# Variants of a minibinder against an Azospirillum cupin

The binder covered a surface of the Azospirillum cupin made mostly of loops, with a few adjoining strands. Aromatic side chains and prolines lay there among many acidic residues. All structures and binding outcomes described here were predicted computationally, and none was measured.

Target sequence: MSDARFGSLLEGLPAHPQPDEILTTLAALPGTRIERIVSTGQSSPDGFWYDQAWDEFVLLVAGAATLQVEGEGDRMLTPGDWALLPARTRHRVAATTASEPTVWLAVHVGEPAGEPG

Starting sequence of the 84-residue minibinder: GKEDIRLAREFVKKLLDGVWFSDEEIIENIKRFYRYLKENEASKEDIVLLYAFIQFVRRFGPGDSPEYKKYLKELLKIYKELMQ

Backbone model:
């Protein structure tokens, strides 16, 4: 039996806005975690900045969002757009559209794991 | 209490620095936020810290623990009230 797994980032999306983002771990590999993030209008609160010690690559697959990198202003993302956010790159999600689900693929490299095992 | 939020702040910094943690540490810090926020008005800095913590624990928390679910649910309720 193959260890291969298959899926779609566009399946199982909410039909209605949700109180919170929907987070799904797609793969947990040595040193790398891949997740789907579904936003239905959520954004980072004022004053909040992600400032993590690990690298992140994020791809917007559906919907629309505004990504803000400190010192670089706002960047509107539409499907197909991506961002590479090296460790300690302060960033936040300033907006996601409320008119449809916004679907992100996020790859975290060097993220802390919970207890081994 | 004031000790609770101080210790919780230190824990969130560890998480963002990539330091290992246990399921027990996650649960303890959920309780710290909960106790603090029941007894005190949250500052803007407290809300930002809480948001950071919530984003982390939703990804790494011990989802099957009844204690985790109980306190996380209550903490999320408090957070949403603060954001209104």
């Amino acid at each position: 039996m193959s260890d291969a797994r298959f899926g779609s980032l566009l399946e199982g999306l909410p039909a209605h806005p949700q109180p919170d983002e929907i987070l799904t771990t797609l793969a947990a590999l040595p040193g790398t975690r891949i997740e789907r993030i579904v936003s239905t209008g959520q954004s980072s609160p004022d004053g909040f900045w992600y400032d993590q010690a690990w690298d992140e690559f994020v791809l917007l697959v559906a919907g629309a969002a505004t990504l803000q990198v400190e010192g670089e202003g706002d960047r509107m993302l539409t499907p197909g757009d991506w961002a590479l956010l090296p460790a300690r790159t302060r960033h936040r999600v300033a907006a996601t559209t409320a008119s449809e689900p916004t679907v992100w693929l996020a790859v975290h490299v060097g993220e802390p794991a919970g207890e081994p095992g | 209490g004031k000790e609770d939020i101080r210790l919780a702040r230190e824990f969130v910094k560890k998480l963002l620095d990539g330091v290992w943690f246990s399921d027990e540490e996650i649960i303890e810090n959920i309780k710290r936020f909960y106790r603090y926020l029941k007894e005190n008005e949250a500052s803007k800095e407290d809300i930002v810290l809480l948001y950071a913590f919530i984003q982390f624990v939703r990804r790494f928390g011990p989802g099957d623990s009844p204690e985790y679910k109980k306190y996380l649910k209550e903490l999320l309720k408090i957070y949403k009230e603060l954001m209104q």

In the starting design, the binder's helix 3 lay against the target's Pro45, Phe48 and Tyr50 and reached the strand residues Leu23, Arg33 and Glu35. Helix 1 met the target's Ala53 and Arg88, the following loop ran beside the target's C-terminal tail, and helix 4 faced the target's Asp20. Each variant was a single edit to the binder, made on the running best and compared with it.

1. Tyr51→Leu, in helix 3, was predicted to destabilize the complex greatly. The tyrosine had rested against the target's Pro45 and Phe48, and with leucine the binder could not be placed reliably. A flat ring can stack on both proline and phenylalanine, which a shorter, branched side chain probably could not reproduce. The starting design remained the running best.

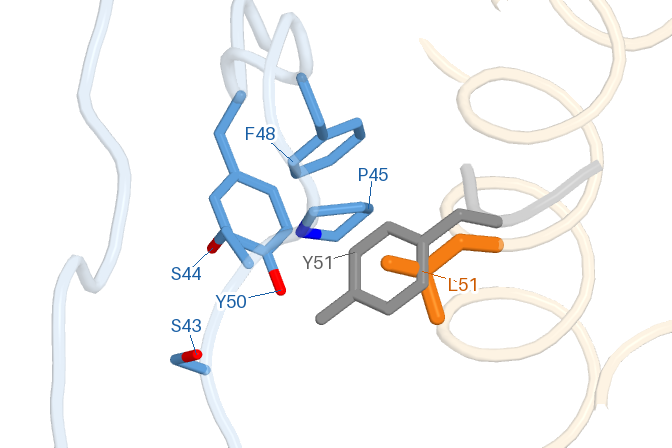
Tyr51→Leu laid onto the earlier design's pose, with the old side chain in gray, the new one in orange and target residues, including Pro45, Phe48 and Tyr50, in blue. Throughout, dashed lines are the polar contacts of just the one model drawn; a bond that most other predictions lack is treated as absent in the text.

2. In helix 4, Lys80→Arg was predicted to stabilize the complex. Arginine preserved the lysine's salt bridge to the target's Asp20 and also lay against the neighbouring Pro19, perhaps because its broad, flat end offers a packing surface as well as a charge. Elsewhere, the binder's Phe56 gained contact with the target's Trp54, while the binder's Ser22 left the target's Glu115. The edit was carried forward.

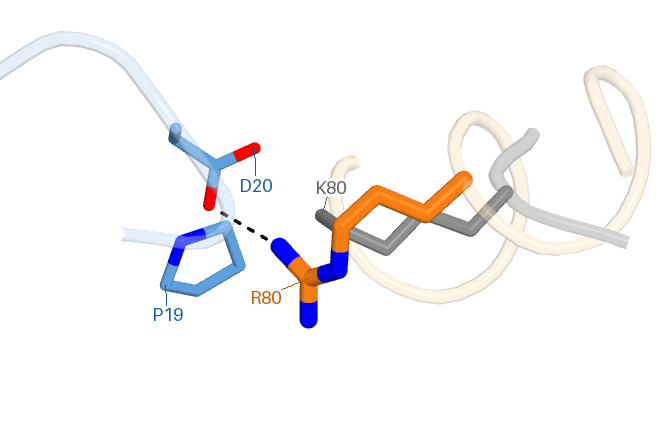
Lys80→Arg beside the target's Pro19 and Asp20.

3. Predicted stability fell with Arg58→Asn in helix 3. The arginine had hydrogen-bonded to the backbone of the target's Glu21 and leaned on its Leu23. Asparagine only grazed Leu23 and was probably too short to span the gap. The hydrogen bond from the binder's Gln55 to the target's Tyr50 also disappeared, as did the contact of the binder's Arg80 with the target's Pro19. Arg58 was retained.

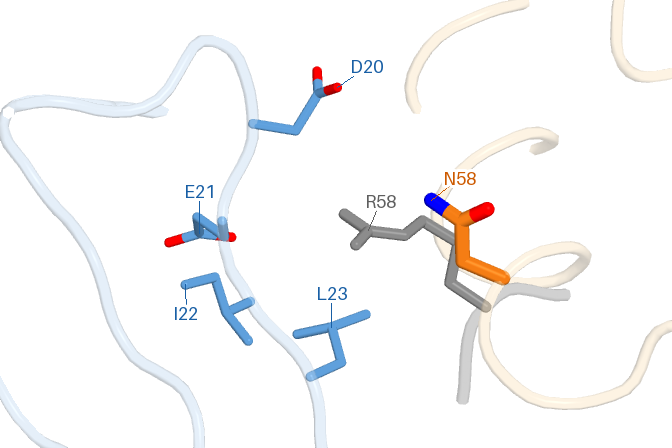
Arg58→Asn with the target's Asp20, Glu21, Ile22 and Leu23.

4. Leu76→Gln, in helix 4, was predicted to stabilize the complex greatly. Both side chains sat against the target's Asp20, where a polar amide is plausibly a better neighbour for the carboxylate than a hydrocarbon. Shifts in helix 3 may also have helped: the binder's Gln55 gained a hydrogen bond to the target's Glu21, and the binder's Phe56 met the target's Tyr50. The binder's Met83 lost contact with the target's Pro45. This variant became the running best.

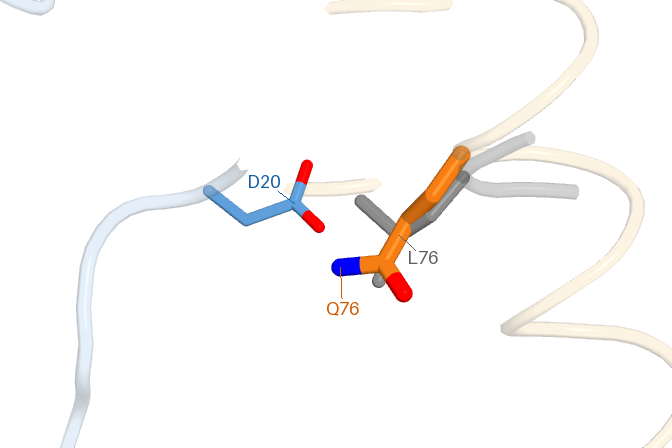
Leu76→Gln next to the target's Asp20.

5. With Leu15→Met in helix 1, predicted stability was essentially unchanged. Leucine and methionine alike only brushed the target's Trp54, so the swap seems to have been peripheral to the interface. A new contact between the binder's Leu16 and the target's Asp51 brought no evident benefit, and the edit was not kept.

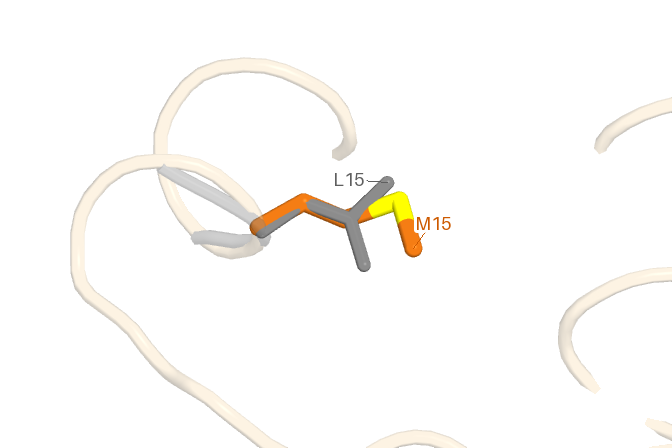
Leu15→Met, with no target residue close enough to be drawn.

6. A large destabilization was predicted for Tyr51→Arg. In the running best, the tyrosine lay against the target's Ser44, Pro45 and Phe48, whereas the arginine variant had no dependable bound arrangement. Arginine has a planar tip, but its charge and flexibility probably suited this largely nonpolar patch poorly. Tyrosine stayed.

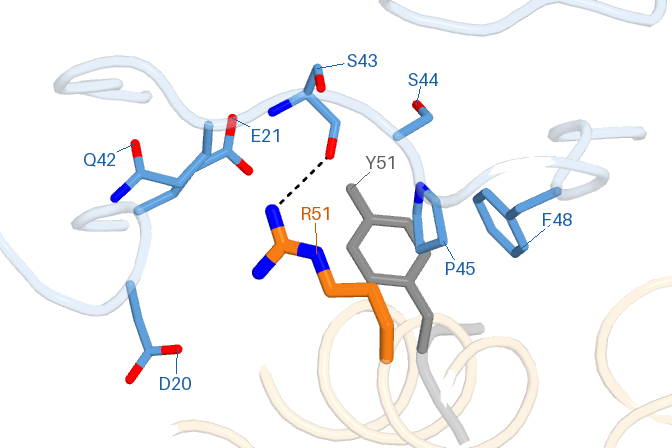
Tyr51→Arg among target residues including Glu21, Ser44, Pro45 and Phe48.

7. Phe56→Asp, in helix 3, was predicted to destabilize the complex severely. Phenylalanine had nestled against the target's Tyr50 and Trp54, but aspartate made no lasting contact, and the binder's Arg59 lost its packing against the target's Glu35. The likely cost was twofold: a ring was taken from an aromatic patch, and a negative charge was brought toward an acidic surface. The edit was dropped.

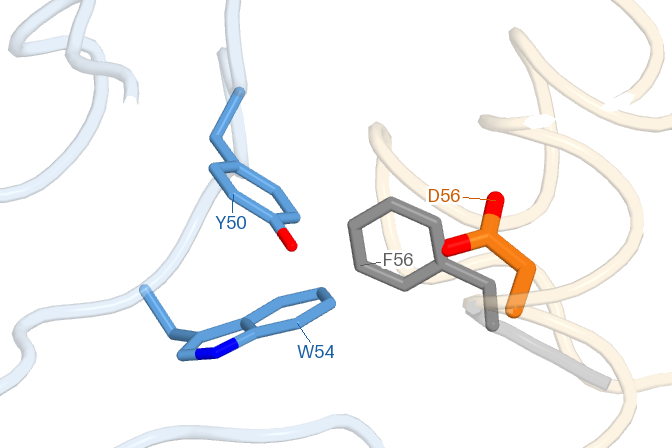
Phe56→Asp with the target's Tyr50 and Trp54.

8. Gln76→Arg was predicted to destabilize the complex. Arginine stayed against the target's Asp20, as glutamine had, and added a salt bridge to it, so the contacts do not explain the result. One possibility is that a further positive charge was unwelcome where the binder's Arg80 already paired with that aspartate. Gln76 was retained.

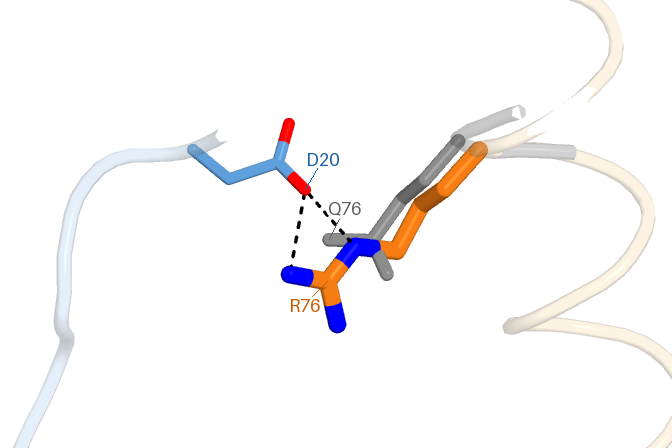
Gln76→Arg beside the target's Asp20.

9. In the loop after helix 1, Gly18→Ser brought a large predicted loss of stability. Glycine had lightly touched the target's Ala53, Trp54 and Pro112, while serine pressed against Pro112. The binder's Leu16 gained a backbone hydrogen bond to the target's Arg88 but left its Gln52. The binder's Gln55 also lost its bond to the target's Glu21, and the binder's Arg59 its packing on the target's Glu35. These scattered changes suggest that glycine's small size or backbone freedom helped seat the binder, and it was kept.

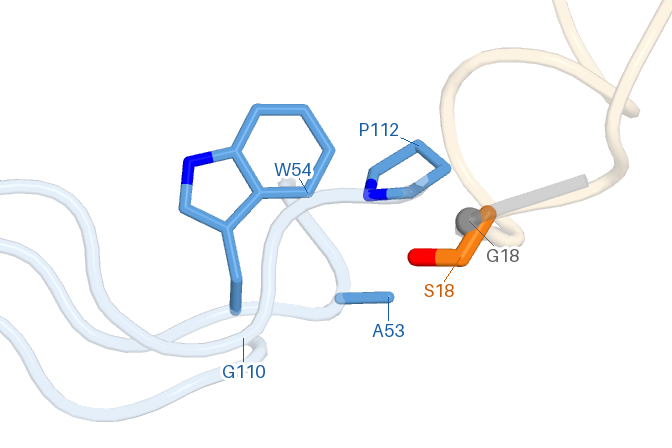
Gly18→Ser with the target's Ala53, Trp54, Gly110 and Pro112.

10. Ala52→Gly, in helix 3, was predicted to stabilize the complex. The alanine methyl group had rested on the target's Phe48, which glycine scarcely reached. No new contact accounts for the gain, and glycine usually weakens a helix, though removing the methyl may have eased crowding against the ring. The edit joined Arg80 and Gln76 in the running best.

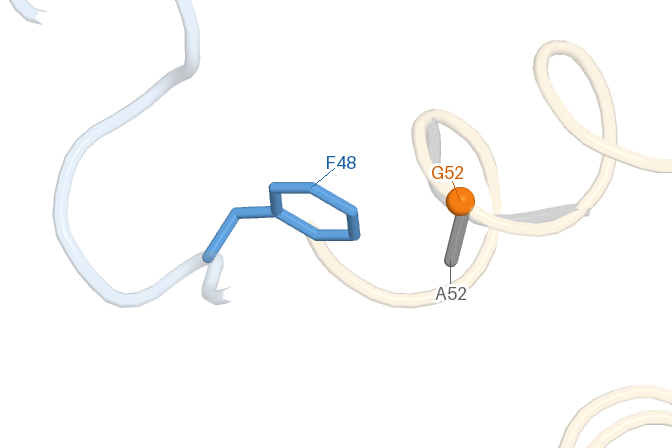
Ala52→Gly next to the target's Phe48.

11. Tyr51→Phe left the predicted stability about where it was. Phenylalanine lay against the target's Ser44, Pro45 and Phe48 just as tyrosine had. Since the two differ only by a hydroxyl, the ring appeared to supply most of what this position contributed. The running best kept tyrosine.

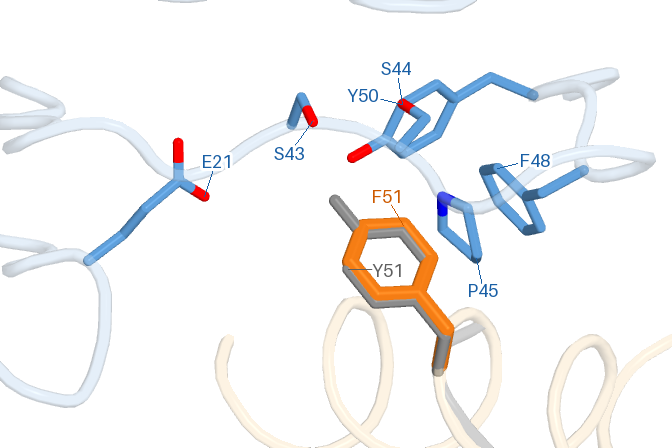
Tyr51→Phe among target residues including Ser44, Pro45 and Phe48.

12. Tyr51→Ile was predicted to destabilize the complex greatly. Without the ring that had met the target's Ser44, Pro45 and Phe48, the binder's position became uncertain. Isoleucine is hydrophobic but branches close to the backbone and has no flat face, so nonpolar character alone seemed insufficient. The edit was set aside.

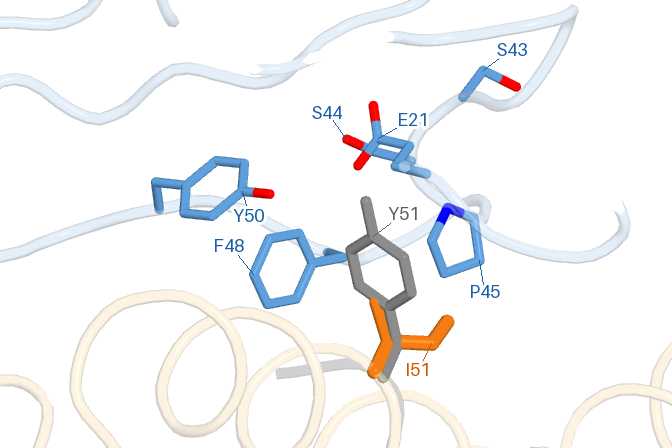
Tyr51→Ile laid onto the earlier design's pose, near the target's Ser44, Pro45 and Phe48.

13. Tyr51→Leu, now on a binder carrying Gly52, Gln76 and Arg80, was again predicted to be strongly destabilizing. The tyrosine's packing against the target's Ser44, Pro45 and Phe48 gave way to a complex that could not be modelled with confidence. The edits accumulated elsewhere apparently did not relieve the need for a ring, and tyrosine remained.

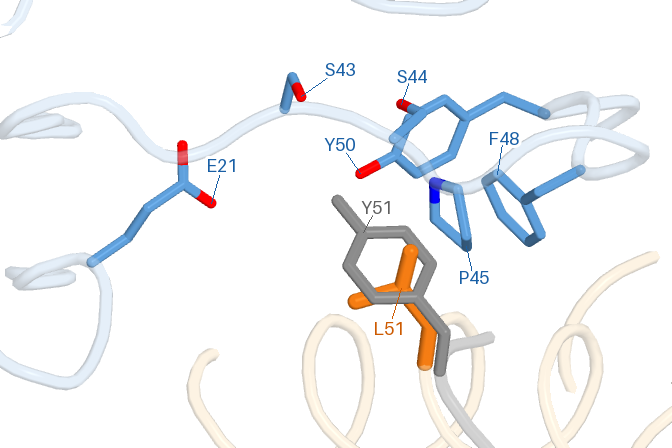
Tyr51→Leu overlaid on the earlier design's pose, with target residues including Ser44, Pro45 and Phe48.

14. For Arg59→Ala in helix 3, the prediction was a less stable complex. Arginine had stretched across the target's Leu23, Arg33 and Glu35, forming a salt bridge with the glutamate. Alanine made only a glancing contact with Arg33 and presumably lacked both the reach and the charge to engage these strands. Arginine was kept.

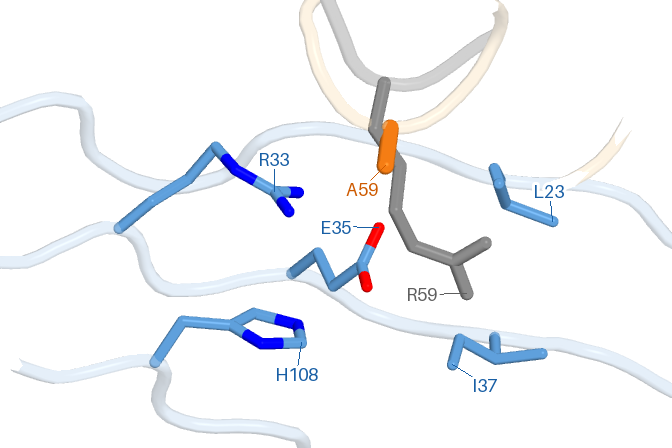
Arg59→Ala with the target's Leu23, Arg33, Glu35, Ile37 and His108.

15. Phe56→Trp sharply reduced the predicted stability. Unlike phenylalanine, tryptophan did not settle against the target's Tyr50 and Trp54. The binder's Leu16 lost its contact with the target's Gln52 and its backbone hydrogen bond with Ala53, and the binder's Phe60 left the target's Pro112. A new backbone hydrogen bond between the binder's Asp17 and the target's Arg88 did not compensate. The larger ring probably did not fit, and phenylalanine stayed.

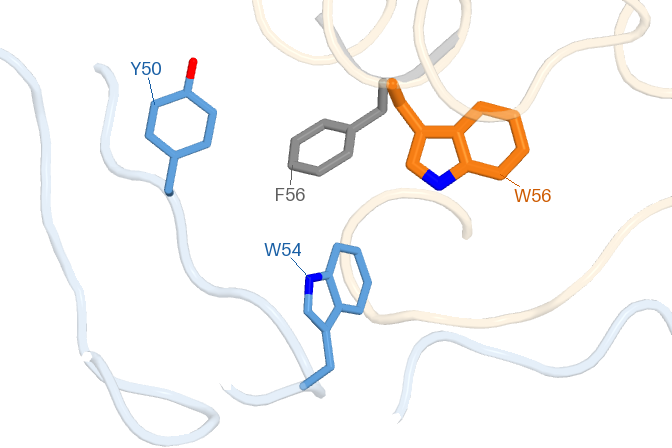
Phe56→Trp beside the target's Tyr50 and Trp54.

16. Arg59→Trp was predicted to destabilize the complex. Tryptophan spread over the target's Arg33, Tyr50, Trp54 and His108, but left its Leu23 and replaced the salt bridge to its Glu35 with a hydrogen bond. The binder's Phe56 also shifted from the target's Trp54 to Phe48. Taken with the alanine variant, this suggested that the charge pair, perhaps with the Leu23 contact, mattered more than broader packing. The edit was not kept.

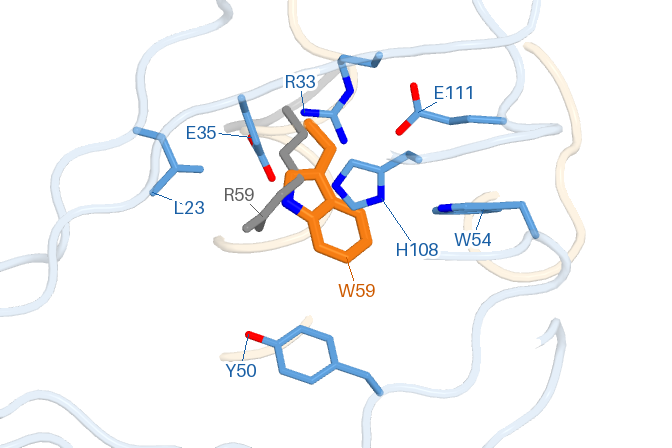
Arg59→Trp among target residues including Arg33, Glu35, Tyr50, Trp54 and His108.

17. Trp20→Gln, in the loop after helix 1, made no appreciable difference to predicted stability. Tryptophan had lain along the target's Gly114, Glu115 and Pro116, whereas glutamine only skimmed its Pro112, Ala113 and Gly114. This tail of the target may be too mobile for packing against it to count for much. The running best was unchanged.

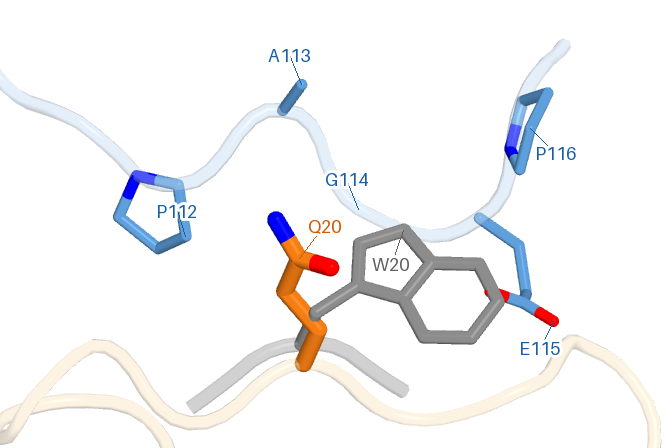
Trp20→Gln alongside the target's Pro112 through Pro116.

18. In helix 1, Leu16→Gln was predicted to stabilize the complex. Glutamine kept the leucine's contact with the target's Asp51 and its backbone hydrogen bond with Ala53. It gave up packing on the target's Gln52 but added a hydrogen bond to the Asp51 backbone, a polar partner that an amide probably suited better. In helix 3, Tyr51 gained a hydrogen bond to the target's Ser44, and Gln55 settled against the target's Tyr50. The edit was carried forward.

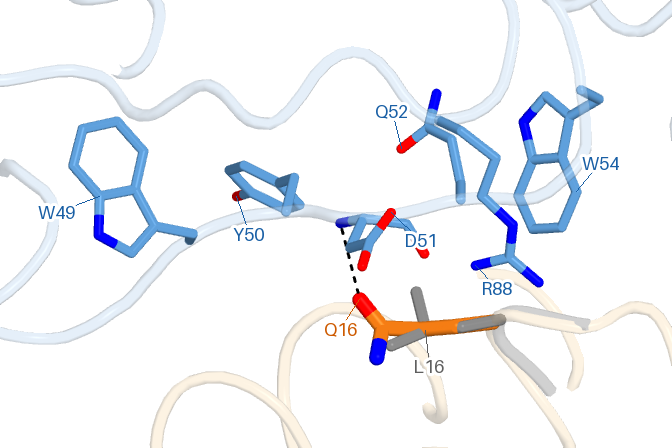
Leu16→Gln with target residues including Asp51, Gln52, Trp54 and Arg88.

The best design overall combined Leu16→Gln, Ala52→Gly, Leu76→Gln and Lys80→Arg. It was predicted to form a far more stable complex than the starting design, and its interface was modelled with confidence.

Final sequence: GKEDIRLAREFVKKLQDGVWFSDEEIIENIKRFYRYLKENEASKEDIVLLYGFIQFVRRFGPGDSPEYKKYLKELQKIYRELMQ

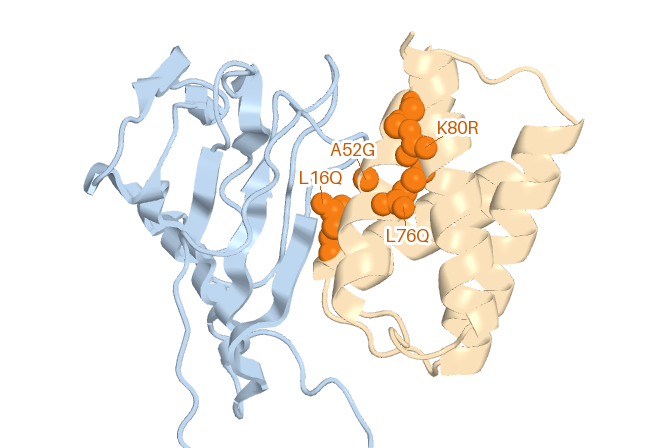
The whole final complex, with the target in pale blue, the binder in pale orange and the side chains that differ from the start as orange spheres.

Against this target, the predictions favored a binder anchored by aromatic residues on helix 3. Position 51 needed a ring, either tyrosine or phenylalanine, against the target's Pro45 and Phe48, and position 56 did best with phenylalanine against the target's Tyr50 and Trp54. Beside them, arginines at 58 and 59 were preferred for reaching the target's Glu21 backbone and Glu35 side chain.

Around that core, the predictions favored polar partners for the target's acidic loops: glutamine at binder position 16 for the Asp51 backbone, and glutamine at 76 with arginine at 80 for Asp20. Glycine was preferred to serine at 18 and to alanine at 52, while positions 15 and 20 tolerated the edits tried. The binder's Asp17, Val48, Gln55 and Phe60 also touched the target but were never varied.

The edits predicted to cost most were aliphatic or charged residues at 51, aspartate or tryptophan at 56, and serine at 18. Extra contacts were no guarantee of improvement, since both the added salt bridge from arginine at 76 and the wider packing of tryptophan at 59 came with lower predicted stability.